Side-chain swaps in a minibinder for an OsmC/Ohr family protein

The target, an OsmC/Ohr family protein from Sphingobacterium: MLIADEPKTVGGTDQGPTPSEFFLTALGSCKAITMRMYADRKSWPLEAATVKLTMEIKKSELQSTTYIKCHIELQGELSEKQRNRILKIAEKCPIHKTLSNPIVIESNLI

The starting minibinder, 93 residues long: GPGEDPNRRTVKIIMKKGGLFENMEIFAVDSNGKETPLPRAAMPEFQKFRRSPMAVDLEQFKADVKKKAEKGIDEDVLDDFILIEVFERFVSQ

Predicted starting complex, target first:
Amino acid sequence: MLIADEPKTVGGTDQGPTPSEFFLTALGSCKAITMRMYADRKSWPLEAATVKLTMEIKKSELQSTTYIKCHIELQGELSEKQRNRILKIAEKCPIHKTLSNPIVIESNLI
Amino acid sequence: GPGEDPNRRTVKIIMKKGGLFENMEIFAVDSNGKETPLPRAAMPEFQKFRRSPMAVDLEQFKADVKKKAEKGIDEDVLDDFILIEVFERFVSQ
């Protein structure tokens, strides 16, 4: 069972990941797994991939805009071409594509 | 922590060579840069999900891909297709 929470400064108990942290983890895991699988398939010597995601929500009177910055660091004996290819494939992960297209969410009581 | 901005969140994921979920570390990063591991120590029942479901899906996917590869698809296009299809099977679970 996963526990979702918030920091104590905003009324949470700080006993588990926040909803935003779960959200970023899904996106970051998606990219990390994508890069790992691709390098393994190519037999490229990717020793480790680090994905750091920062999300900021900026609000105006008309809309709320979410900015997600994704910084990727690759460890291994990789050429510049290989590094660029791994970065490009990370942009193709399914969660990235889902978030880059319109999303319809419907809710109901049962 | 003190000073947390509710409109800003940072997560860090490290994926090392090896099993997909066994070698992934996930951290929350606060405004001071302090890293706190996310959820592994507090949830022993999730250790049973540390087996790689992608490995199981990957073997079935490899069989499916071999059937498509007999169509003479370009190797780079096939690699991209394989990666995306395996990952979509992972996400849909």

The binder's first strand pairs through backbone hydrogen bonds with the target strand spanning E47 to I57. Its third helix lies against target helices, meeting nonpolar I33, M37 and P94 and basic R41, K42, R85 and K92. All structures and binding effects described here are predicted by computation, not measured in a laboratory. Each trial is compared with the parent sequence, the best design up to that point.

Problem: Binder R8, in the first strand, touches target T54 and forms a salt bridge with E56. How does R8->H change affinity?

Solution: It probably leaves it unchanged, and the parent sequence stays. Histidine touches both target residues without the salt bridge, suggesting that this charge pair contributes little.

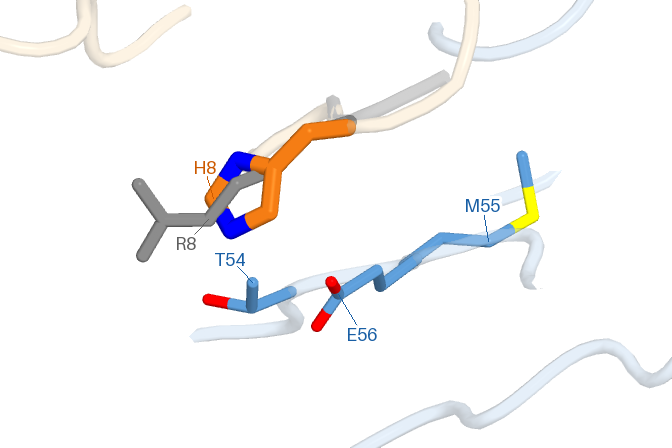
R8->H beside target T54 and E56, with the old side chain gray, the new one orange and target residues blue. The close-ups each come from a single predicted structure, whose polar contacts are dashed; a bond that most other predictions lack is treated as absent in the text.

Problem: Binder F87, in the third helix, rests against target C30, I33 and P94. Does F87->L damage binding?

Solution: It doesn't; predicted binding is stable, and F87 stays. Leucine meets target T34, M37 and P94, so a smaller hydrophobic side chain seems adequate here.

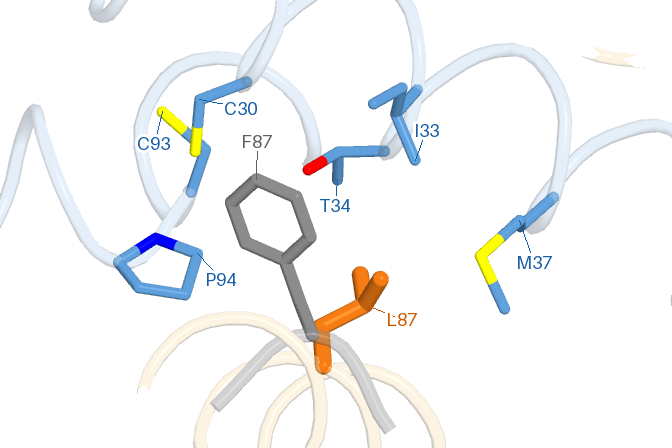
F87->L among target C30, I33, T34, M37 and P94.

Problem: Binder V11 contacts target E21 and L24 while its backbone pairs with L53. So if I introduce V11->D, does binding go down?

Solution: Yes, predicted binding drops, and the swap is discarded. The variant cannot be placed reliably on the target. Plausibly, aspartate is costly to bury beside L24, repels E21 and suits a strand less well than valine.

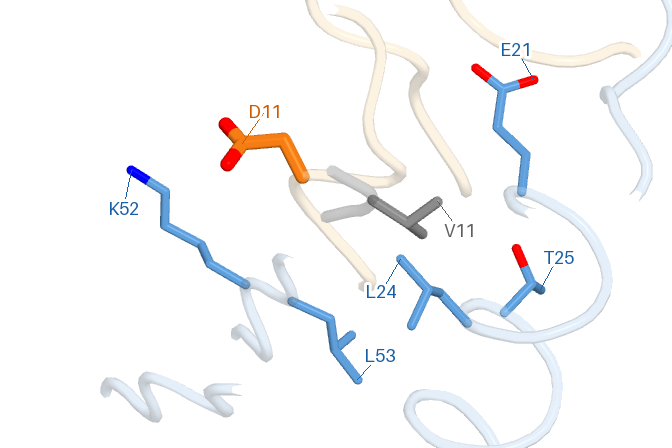
V11->D near target E21, L24 and L53.

Problem: Binder R9, in the first strand, forms a salt bridge with target E6, touches S20 and pairs with the M55 backbone. How does R9->T change affinity?

Solution: It probably raises it, and T9 enters the parent sequence. Threonine gives up the salt bridge, keeps the other contacts and adds target E21 and L24, while binder P39 reaches target P17. A short, branched residue that favors strands likely fits this spot more closely.

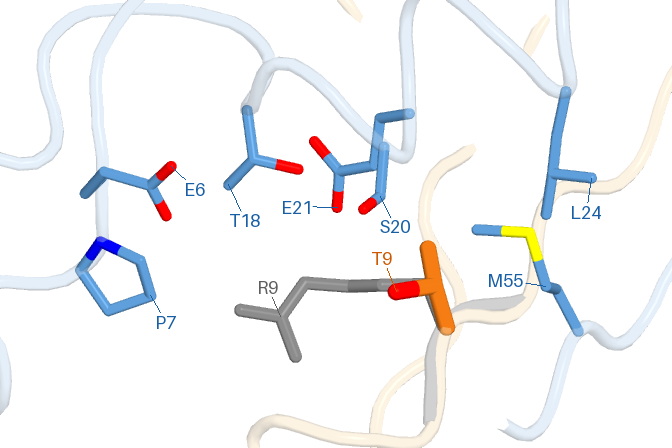
R9->T with target E6, S20, E21, L24 and M55.

Problem: Binder M15, in the first strand, lies against target A32, I33 and R36 and pairs with the A49 backbone. Binder R40, in a loop, has no lasting target contact. Does M15->L + R40->I harm binding?

Solution: It doesn't; predicted binding improves, and both swaps are kept. L15 preserves methionine's contacts, while I40 reaches target P17, F22 and T25. Binder I13 and L38 also gain contact with target S29 and E21, respectively. The new hydrophobic contact at position 40 could explain the gain, but neither swap is tested alone.

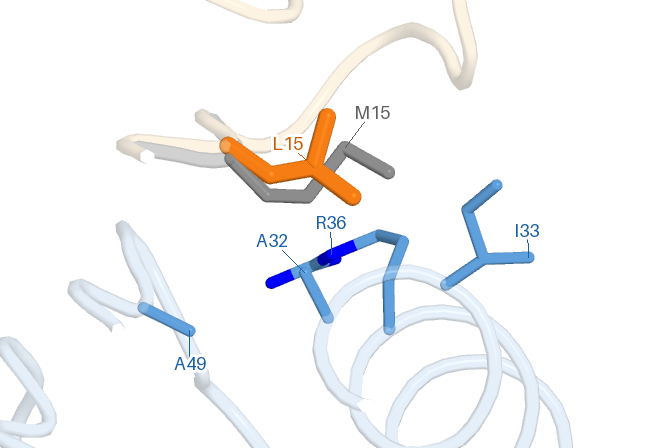
M15->L beside target A32, I33, R36 and A49.

Problem: Binder M24, in the second strand, sits against target S29 and I33. If I introduce M24->K, does binding go down?

Solution: Yes, predicted binding falls steeply, so M24 stays. No dependable bound arrangement emerges. Lysine probably puts a charge where methionine covers nonpolar surface, with nothing to compensate for its lost water.

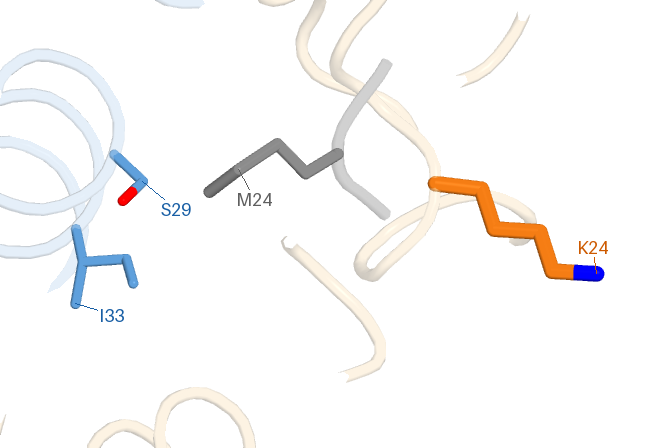
M24->K near target S29 and I33, with the variant overlaid on the earlier design's pose.

Problem: Binder V86, in the third helix, touches target M37. How does V86->L affect affinity?

Solution: It probably raises it, and L86 is carried forward. Leucine keeps M37 and extends to target Y38 and R41, while binder D76 gains a salt bridge with target R85. Longer reach and a stronger preference for helices may both help.

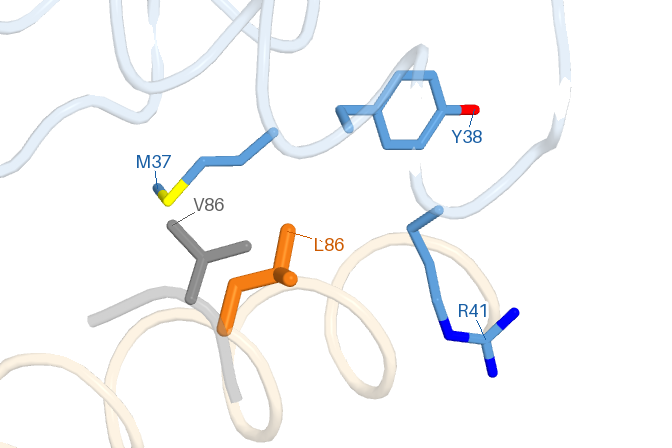
V86->L with target M37, Y38 and R41.

Problem: Binder R8 contacts target T54 and makes its salt bridge with E56, while binder F21, in a loop, leans on target I33. Does R8->H + F21->Y damage binding?

Solution: It doesn't; computed binding is stable, and neither swap is kept. H8 retains only T54, and Y21 still meets I33. The salt bridge again looks dispensable.

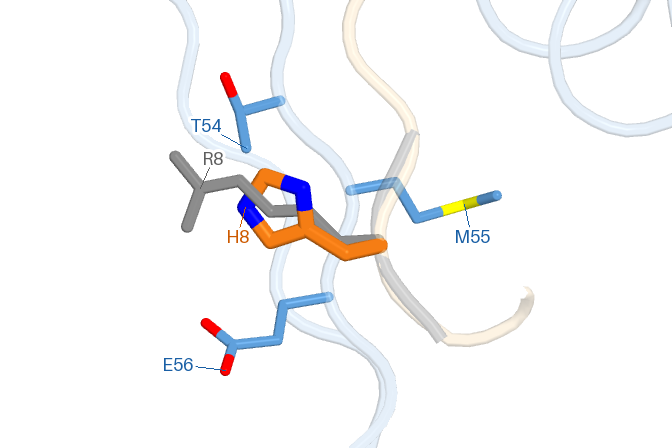
R8->H beside target T54, M55 and E56.

Problem: Binder T9 touches target S20, E21 and L24 and pairs with the M55 backbone. Binder I82, in the third helix, contacts target Y38 and R41. So if I introduce T9->Y + I82->Y, does binding go down?

Solution: Yes, it is predicted to drop sharply, and the parent sequence stands. Y9 keeps the backbone pairing and lies against S20 and M55 but loses E21 and L24. Y82 keeps only R41. The rings may be too bulky to settle in, though either swap could account for most of the loss.

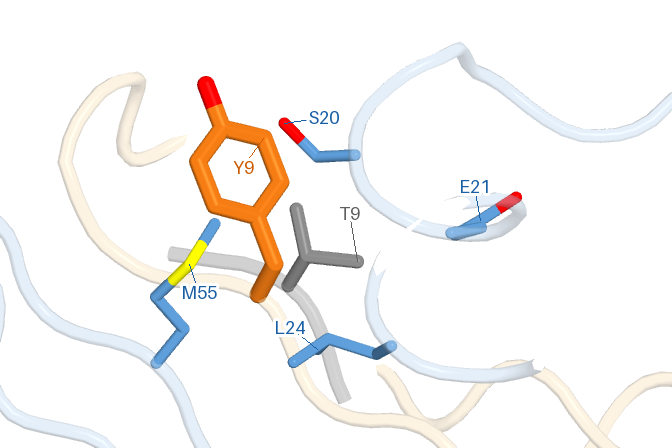
T9->Y near target S20, E21, L24 and M55.

Problem: Binder R50, in the first helix, makes no consistent contact with the target. How does R50->M change affinity?

Solution: It probably raises it greatly, and M50 joins the parent sequence. Methionine settles against target A26, S29, C30 and I95. Binder F46 and A55 gain contact with target S29 and I95, respectively, and binder D76 forms a salt bridge with target K92. Binder I14 and M54 let go of target T50 and P94. A flexible, uncharged chain likely fills a largely nonpolar patch that suits arginine poorly.

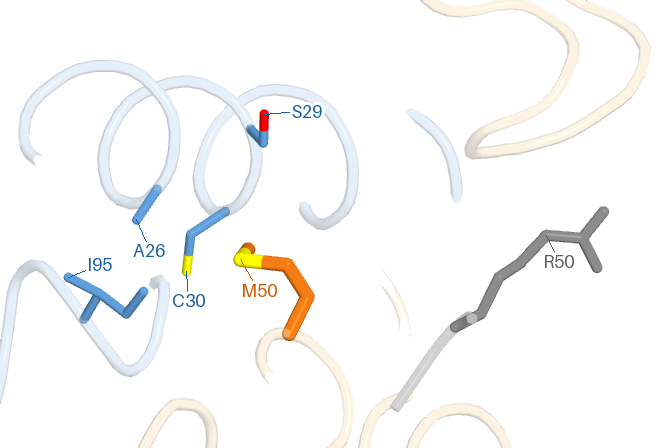
R50->M among target A26, S29, C30 and I95, with the old binder overlaid on the new pose.

Problem: Binder F21 still rests on target I33. Does F21->Y alone impair binding?

Solution: It doesn't; modelled binding is stable, and F21 remains. Tyrosine makes the same contact, and its hydroxyl appears to add nothing.

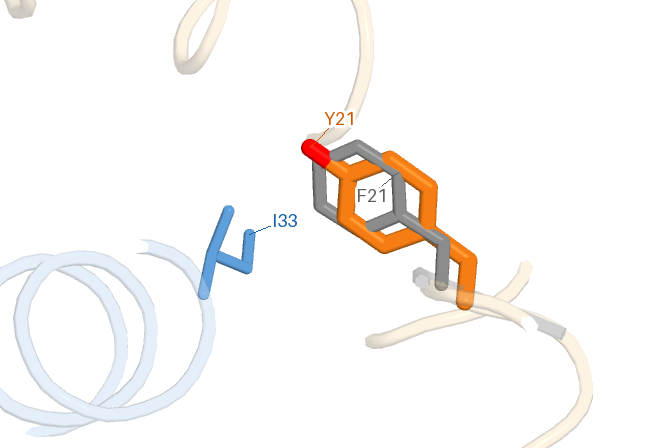
F21->Y beside target I33.

Problem: Binder T36, in the third strand, touches target loop residues G12 and T13. If I introduce T36->Y, does binding go down?

Solution: No, it is expected to hold steady, and T36 stays. Tyrosine finds no lasting partner, which suggests that this loop contact matters little.

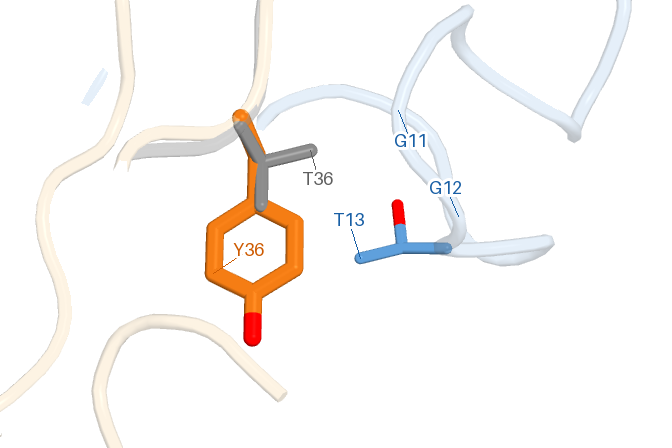
T36->Y near target G11, G12 and T13.

Problem: Binder F61, in the second helix, only grazes target K92. How does F61->R change affinity?

Solution: It probably leaves it about the same, so the swap is set aside. Arginine forms a hydrogen bond with the K92 backbone but approaches the positive target K97, effects that may cancel. Binder I14 regains target T50, while binder A55 and D76 lose their links to target I95 and K92.

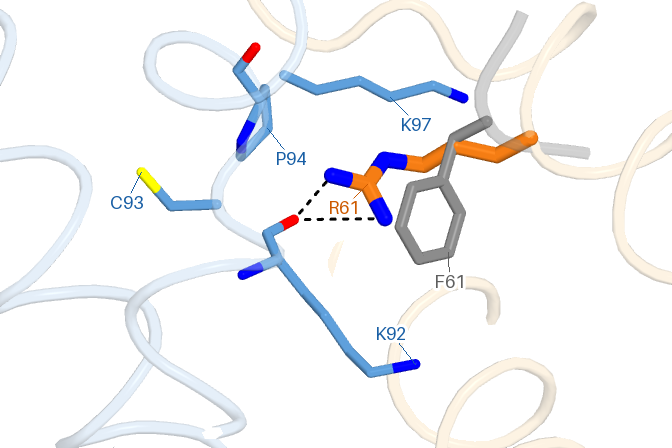
F61->R with target K92, P94 and K97.

Problem: Binder D80, in the third helix, forms a salt bridge with target K92. Does D80->W damage binding?

Solution: It doesn't; predicted binding is stable, and D80 stays. Tryptophan lies against K92, binder F61 reaches target P94, and binder K68 no longer sits near the like charge of K92. These changes may offset the lost salt bridge.

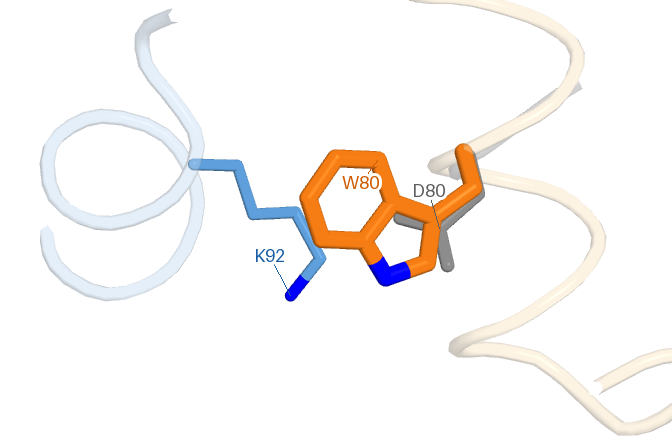
D80->W beside target K92.

Problem: Binder K16, in the first strand, only brushes target R36, E47 and A48. So if I introduce K16->V, does binding go down?

Solution: No, computed binding holds steady, and the parent sequence is unchanged. Valine meets the same residues just as lightly, so this side chain seems peripheral.

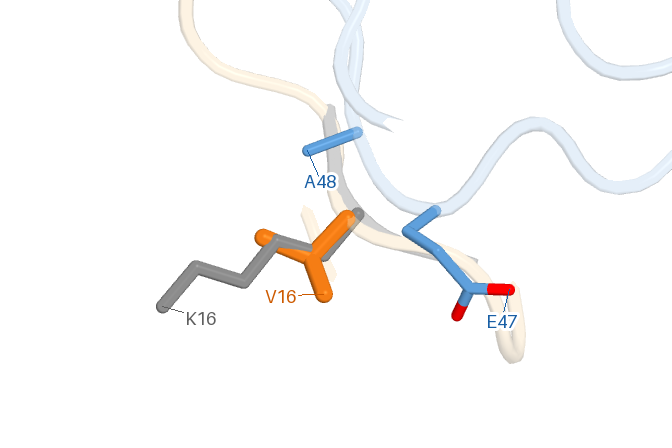
K16->V near target E47 and A48.

Problem: Binder D79, in the third helix, touches target Y38 and I89, with a hydrogen bond to Y38 and a salt bridge to R85. How does D79->G change affinity?

Solution: It probably leaves it unchanged, and D79 is retained. Glycine only skims Y38 and R85, but binder E75 gains a backbone hydrogen bond with R85, and binder L83 meets Y38. These neighbors may compensate, although the contacts do not fully explain the tolerance.

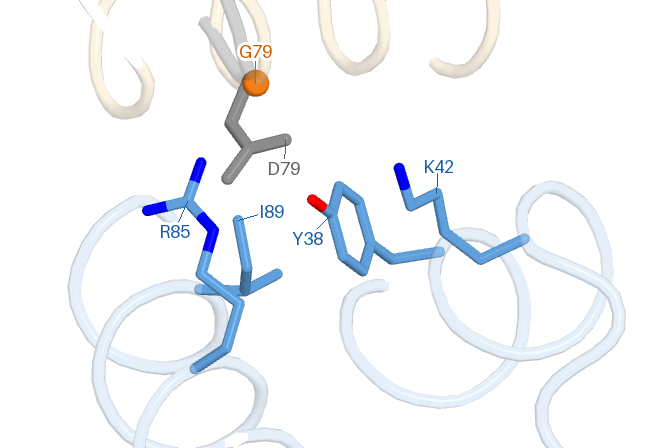
D79->G with target Y38, R85 and I89.

The best design carries R9->T + M15->L + R40->I + R50->M + V86->L and is predicted to bind far better than the start.

Its sequence: GPGEDPNRTTVKIILKKGGLFENMEIFAVDSNGKETPLPIAAMPEFQKFMRSPMAVDLEQFKADVKKKAEKGIDEDVLDDFILIELFERFVSQ

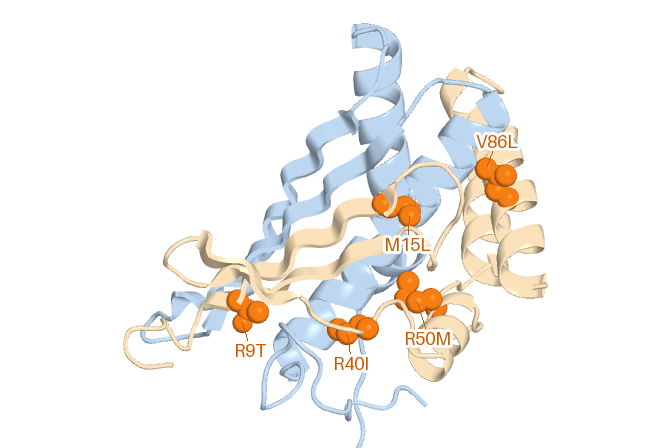
The final complex, with the target pale blue, the binder pale orange and side chains that differ from the start as orange spheres.

The predictions favor a binder that pairs with the target's strand and covers the neighboring helices with uncharged side chains of fitting size. Along the binder's first strand, that means compact, branched T9 and V11 facing target E21 and L24. They strongly favor methionine at binder position 24, over target S29 and I33, and at 50, against target A26, C30 and I95, compared with the basic residues seen there. Leucine is preferred to valine at 86, reaching target Y38 and R41, and hydrophobic L15 and I40 are supported as a pair.

The salt bridges from binder R8, D79 and D80 each appear expendable, and binder positions 16, 21, 36, 61 and 87 tolerate the swaps tried without benefit. The predictions argue against aspartate at 11, lysine at 24, arginine at 9 or 50, and bulky tyrosines at 9 and 82 together.